# A nanobody against a helix-turn-helix regulator

The target was a helix-turn-helix transcriptional regulator from Acetobacteraceae, possibly one domain of the full protein.

Target sequence: MSLATRLRTLREHATLGQAEVAAALDVSIPTVSEWESGKKKPSRHRIPALARLFGVSTDYLLSGQELRLPDRDENGEEESLVALYRAADREVKIAVMTLLRAASDKN

Starting nanobody: QVQLVESGGGLVQAGGSLRLSCAASGILFGMNIIAWYRQDPGKQRALVARILSNDTTFYDDSVKGRFTISRDNAKNTVHLQMNSLKPEDTAVYYCNANRPRYMLQYWGQGTQVTVSS

The site combined helical target residues, including L10, H13, A14, E20, L53 and F54, with loop residues such as T15, L16 and V56. Numbering is sequential along each chain, not antibody-style, and substitutions always refer to the binder. All structures and outcomes here were model predictions, and experiments might disagree with them. Each variant was built on, and compared with, the best design so far, the incumbent.

## The CDR2 face

S53E/T56I replaced a serine that grazed target residues R52 to G55 and a threonine resting on target A24. In summary, it was a predicted setback. The variant could not be placed reliably, so no contacts explained why.

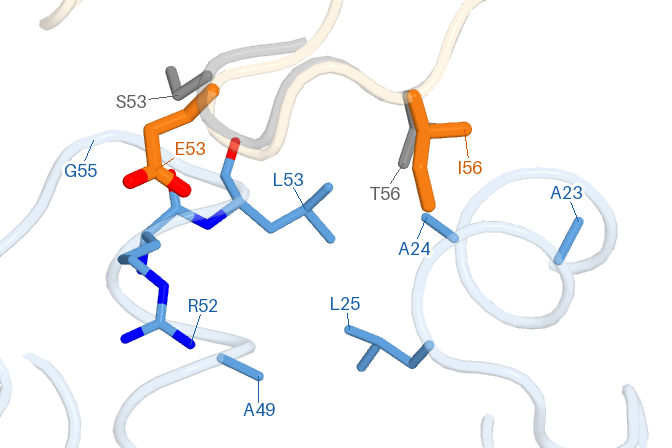
S53E/T56I overlaid on the earlier pose near target A24, R52 and L53, with old side chains gray, new ones orange and target residues blue. These views use one predicted model apiece and draw its polar contacts as dashes; the discussion ignores those that don't recur across predictions.

L52V/F58V/Y102Q changed a leucine against target L16 and L53, a phenylalanine against target E20, and a tyrosine brushing target E74. It entered as a large predicted regression. Again no dependable pose emerged, though two shorter side chains may have left CDR2 underpacked.

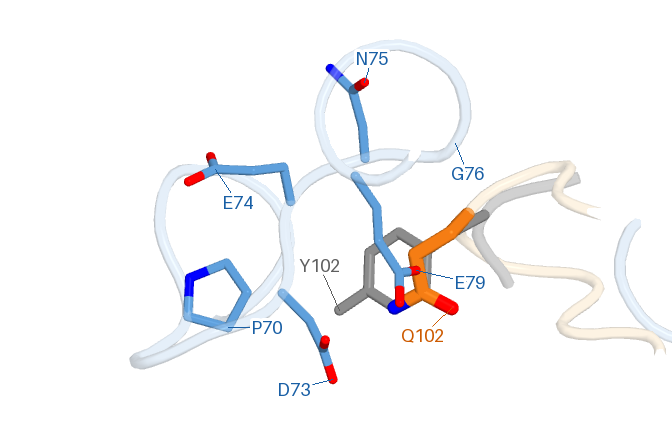
Y102Q overlaid on the earlier pose near target D73, E74 and N75.

## CDR3 and its surroundings

S53A/P100V/M103G altered the lightly engaged S53, a proline against target L10, H13 and A14, and a methionine lying on H13. With these in the sequence, predicted affinity was much higher, and the variant became the incumbent. The binder repositioned, and A53 remained peripheral. V100 kept the backbone hydrogen bond to target H13 while contacting L10, A14 and F54, and G103 added another backbone bond to H13. Valine plausibly filled a hydrophobic patch while glycine let the loop approach, but neither was tested alone.

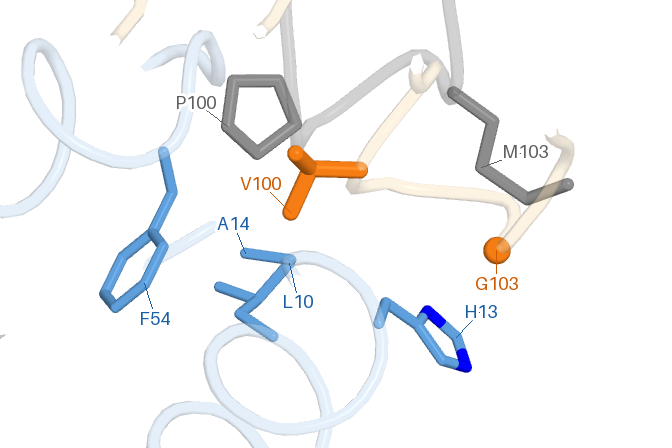
P100V and M103G beside target L10, H13, A14 and F54.

R101F/G103I replaced that glycine and an arginine that lay across target V56 and Y60 and formed a salt bridge with E66. The target was then expected to be bound far more weakly. F101 kept the packing but lost the salt bridge. I103 leaned on target H13, and in the altered pose both backbone bonds to H13 vanished, suggesting that extra bulk could not replace polar pairing.

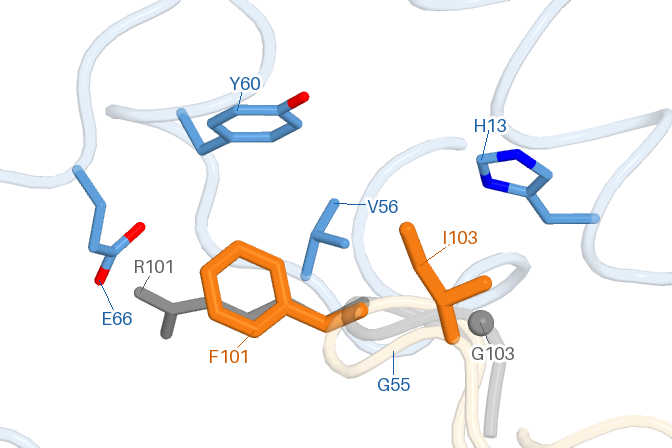
R101F/G103I near target H13, V56, Y60 and E66, with the old binder overlaid on the new pose.

F58Y/Y102H changed the ring against target E20 and a tyrosine now skimming target H13. Compared with the incumbent, it was predicted to reduce affinity. The binder moved, leaving Y58 only grazing E20, while H102 reached target D73 and N75 and CDR1 met target E79 and S80. These outlying contacts apparently did not compensate.

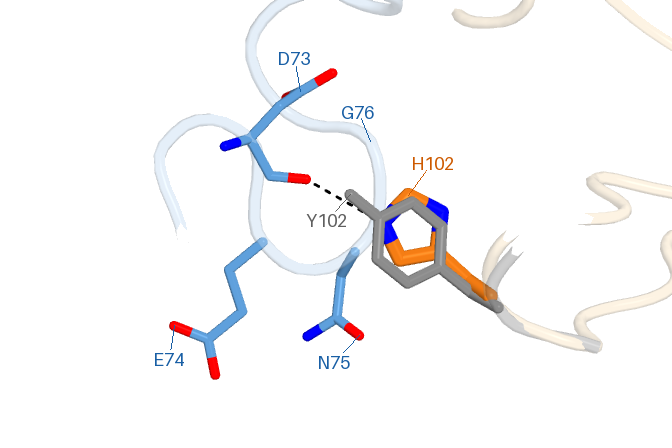
Y102H near target D73 and N75, with the old binder overlaid on the new pose.

L28S/R99V changed two residues without persistent target contacts. The modelled result was an improvement, and both were carried forward. Neither new residue engaged the target, and binder L52 slipped off target L53 as the pose adjusted. The contacts did not explain the gain; an effect on loop shape was one possibility.

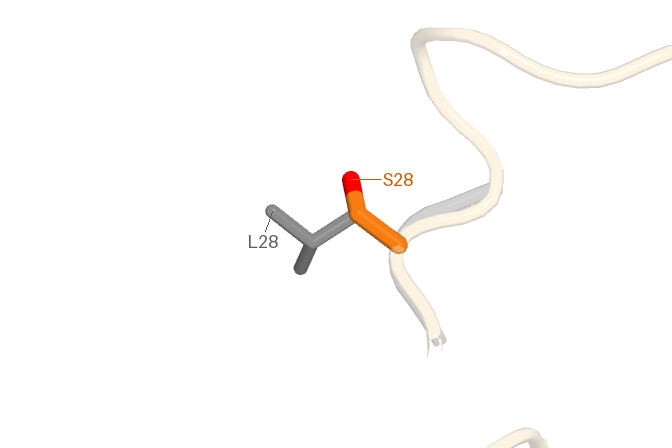
L28S, with the old binder overlaid on the new pose and no target residue close enough to draw.

F58Y/V100A/Y106F altered the ring on target E20, the valine on target L10, A14 and F54, and a tyrosine making no lasting contact. It registered as a predicted regression. Y58 stayed on E20 and F106 remained uninvolved. A100 kept its backbone bond and A14 contact but lost L10 and F54, so alanine was probably too small for the patch.

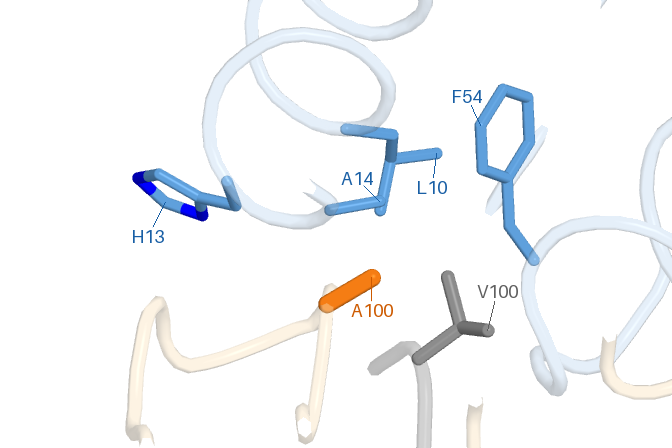
V100A beside target L10, H13, A14 and F54.

## CDR1, CDR2 and the surface from A14 to E20

N32R/F58M replaced an unengaged asparagine and the phenylalanine on target E20. Once both were present, computed affinity rose, making this the incumbent. R32 found no stable partner, but M58 reached target L16 as well as E20. Binder R50 lost a hydrogen bond to target T15 in the adjusted pose. Flexible methionine may have fitted this surface better than a rigid ring, although R32 could have contributed indirectly.

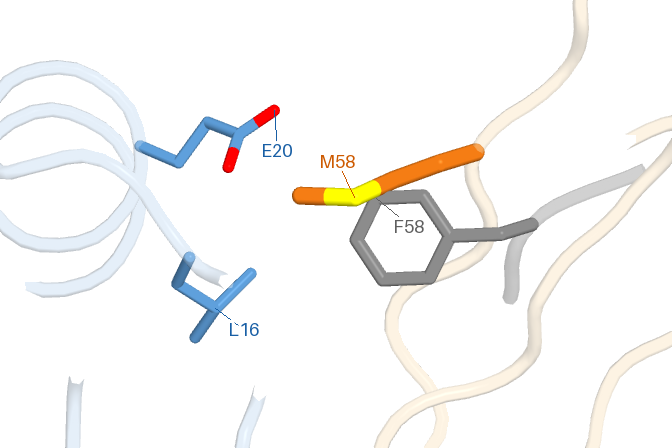
F58M beside target L16 and E20.

G30S/I33T/M58F changed a noncontacting glycine, an isoleucine on target A14, and the methionine spanning target L16 and E20. Afterward, the model had the target bound less well. S30 and T33 made no lasting contact, and F58 retained only E20. Binder R50 traded its bond to the target A14 backbone for one to T15. Lost hydrophobic packing at positions 33 and 58 was a likely cost.

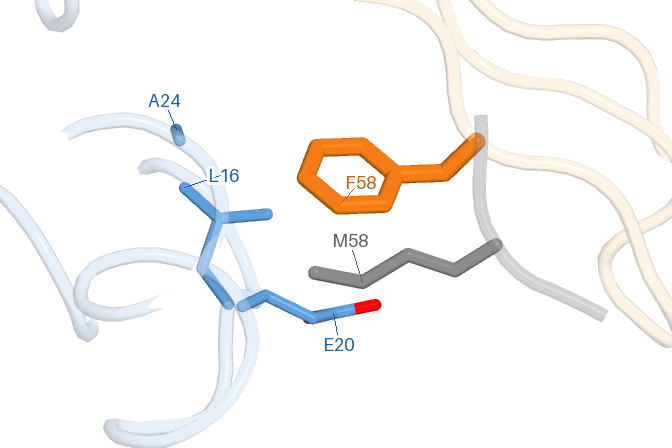
M58F beside target L16, E20 and A24.

I33L/L52I/L104M exchanged hydrophobic residues on target A14, on target L16, and without a regular partner, respectively. Relative to the incumbent, it was predicted to reduce affinity sharply. L33 still met A14 and M104 stayed free, but I52 contacted target L53 instead of L16, and binder N54 lost L53 as the pose moved. Side-chain shape seemed to matter even with hydrophobicity conserved.

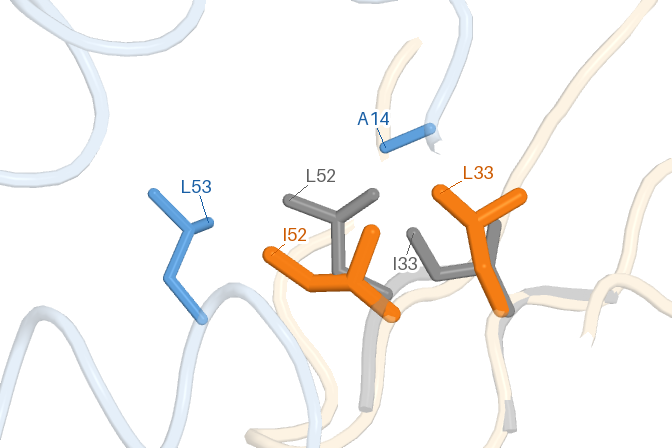
L52I and I33L near target A14 and L53, with the old binder overlaid on the new pose.

L52M/M58T/V100N changed both residues covering target L16 and the valine on target L10, A14 and F54. This amounted to a major predicted setback. In a displaced pose, M52 touched target L16 and L53, while T58 scarcely reached E20. N100 hydrogen-bonded to the backbones of target L10, A14 and F54. Burying an amide means stripping away its water, a cost those bonds may not have repaid.

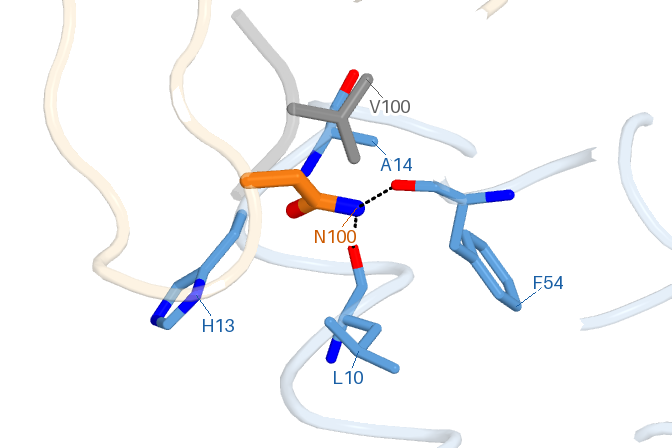
V100N beside target L10, H13, A14 and F54.

## Around target H13 and L16

N98S/G103Y/L104I replaced an asparagine and a glycine, both hydrogen-bonded to target H13, and the free leucine. It went down as a predicted regression. Both bonds disappeared, Y103 rested against H13, and I104 reached target S80 and L84. Binder R50 lost its salt bridge to target E20, and V100 lost target F54, suggesting that the ring had pushed the binder out of position.

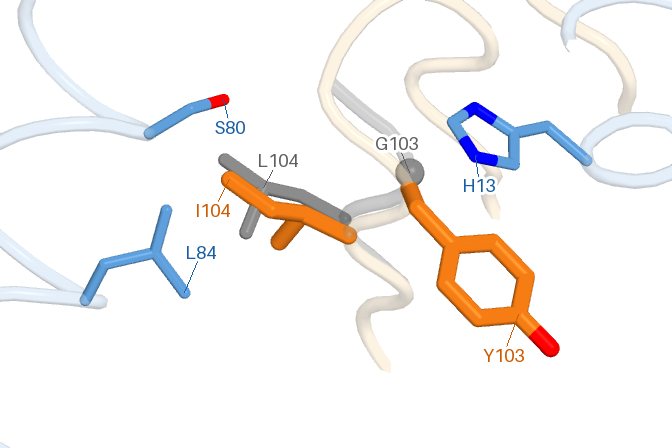
L104I and G103Y near target H13, S80 and L84, with the old binder overlaid on the new pose.

M58F/Q105S changed the methionine on target L16 and E20 and a glutamine just reaching target T15. With this pair installed, expected affinity was lower. S105 had no regular partner, F58 missed L16, and binder R50 again swapped the target A14 backbone for T15. That recurrence supported methionine as the better fit, without isolating its effect.

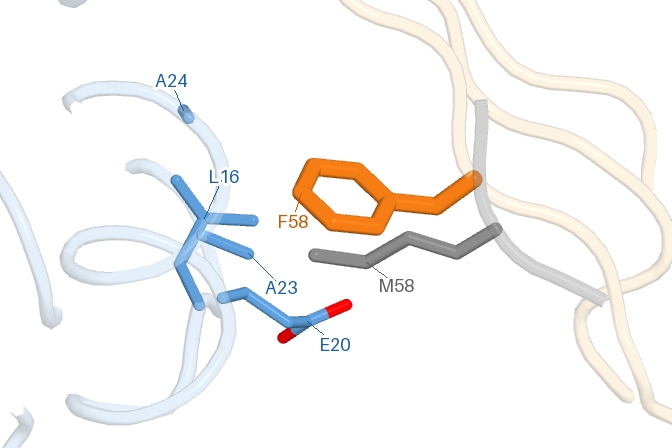
M58F beside target L16, E20, A23 and A24.

M58F/G103M restored two starting residues, replacing the methionine on target L16 and E20 and the glycine bonded to target H13. Following this, the target was predicted to be bound much less well. The same CDR2 changes appeared, but M103 also forfeited the backbone bond to H13, and binder V100 lost target F54. The steeper fall than with M58F/Q105S pointed toward crowding at position 103.

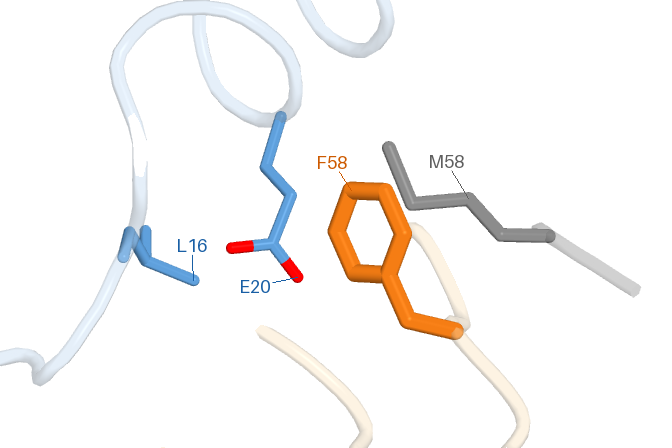
M58F beside target L16 and E20.

N98Q/Y102R/G103H altered the asparagine and glycine bonded to target H13 and the tyrosine skimming it. Against the incumbent, it was predicted to weaken binding. Q98 preserved its bond and R102 brushed target E74, but H103 merely leaned on H13. As with Y103, binder R50 lost its salt bridge and V100 lost target F54, again suggesting too little room for a ring.

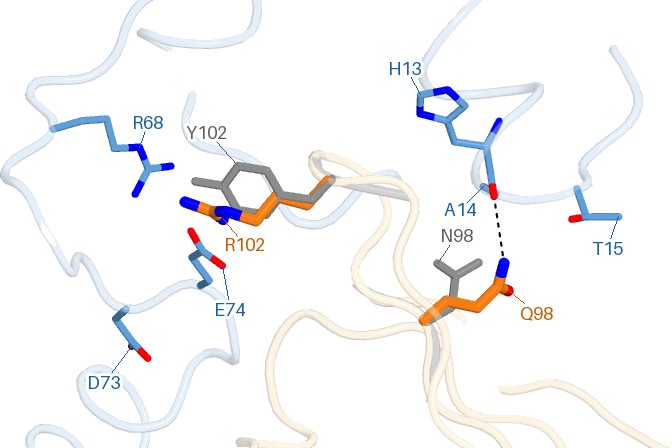
Y102R and N98Q near target H13, A14 and E74, with the old binder overlaid on the new pose.

N54D/V100A/G103M replaced an asparagine against target R52 and L53, the valine on the hydrophobic patch, and the glycine at target H13. The computed outcome was a severe setback. D54 added a backbone bond to target R52, but A100 hardly engaged the patch, while M103 lay against target T9, L10 and H13. Binder I33 left target A14, and M58 left target L16. Shrinking position 100 while enlarging 103 probably unseated CDR3.

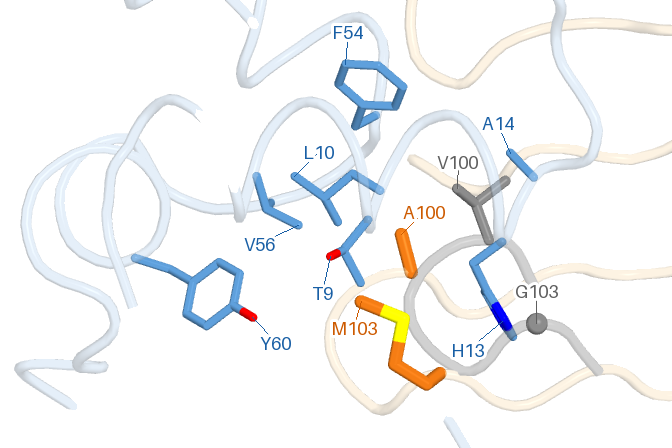
V100A and G103M near target T9, L10, H13 and F54.

## What the target wants from a binder

The best design carried L28S/N32R/S53A/F58M/R99V/P100V/M103G. It had a confidently modelled interface and was predicted to bind far better than the starting nanobody.

Final sequence: QVQLVESGGGLVQAGGSLRLSCAASGISFGMRIIAWYRQDPGKQRALVARILANDTTMYDDSVKGRFTISRDNAKNTVHLQMNSLKPEDTAVYYCNANVVRYGLQYWGQGTQVTVSS

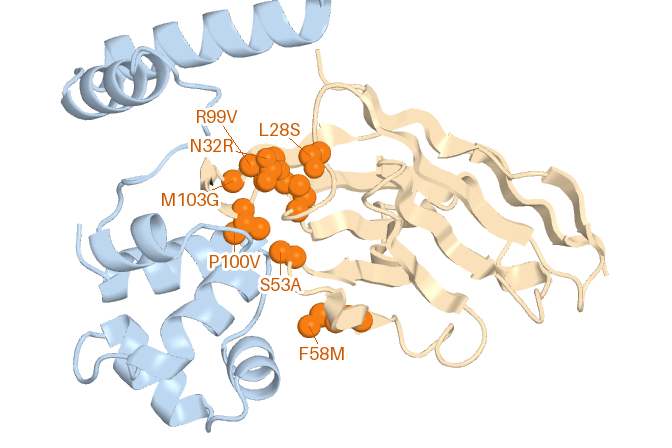
The final complex, with the target pale blue, the binder pale orange and side chains that differ from the start as orange spheres.

In CDR3, the predictions favored a compact hydrophobic residue, V100, against target L10, A14 and F54, with N98 and the backbones of V100 and G103 hydrogen-bonding to target H13. Binder R101 suited target V56, Y60 and E66 by offering both a long aliphatic stem and a positive charge.

Elsewhere, they favored I33 on target A14, L52 and flexible M58 over target L16, N54 beside target R52 and L53, and R50 paired with target E20.

The predictions argued against side chains at position 103, alanine or asparagine at 100, rings or short branched residues at 58, and replacing L52. Extra contacts with target residues from D73 to L84 brought no net predicted gain. Because substitutions always came in groups, these preferences remained inferences, strongest where a pattern recurred.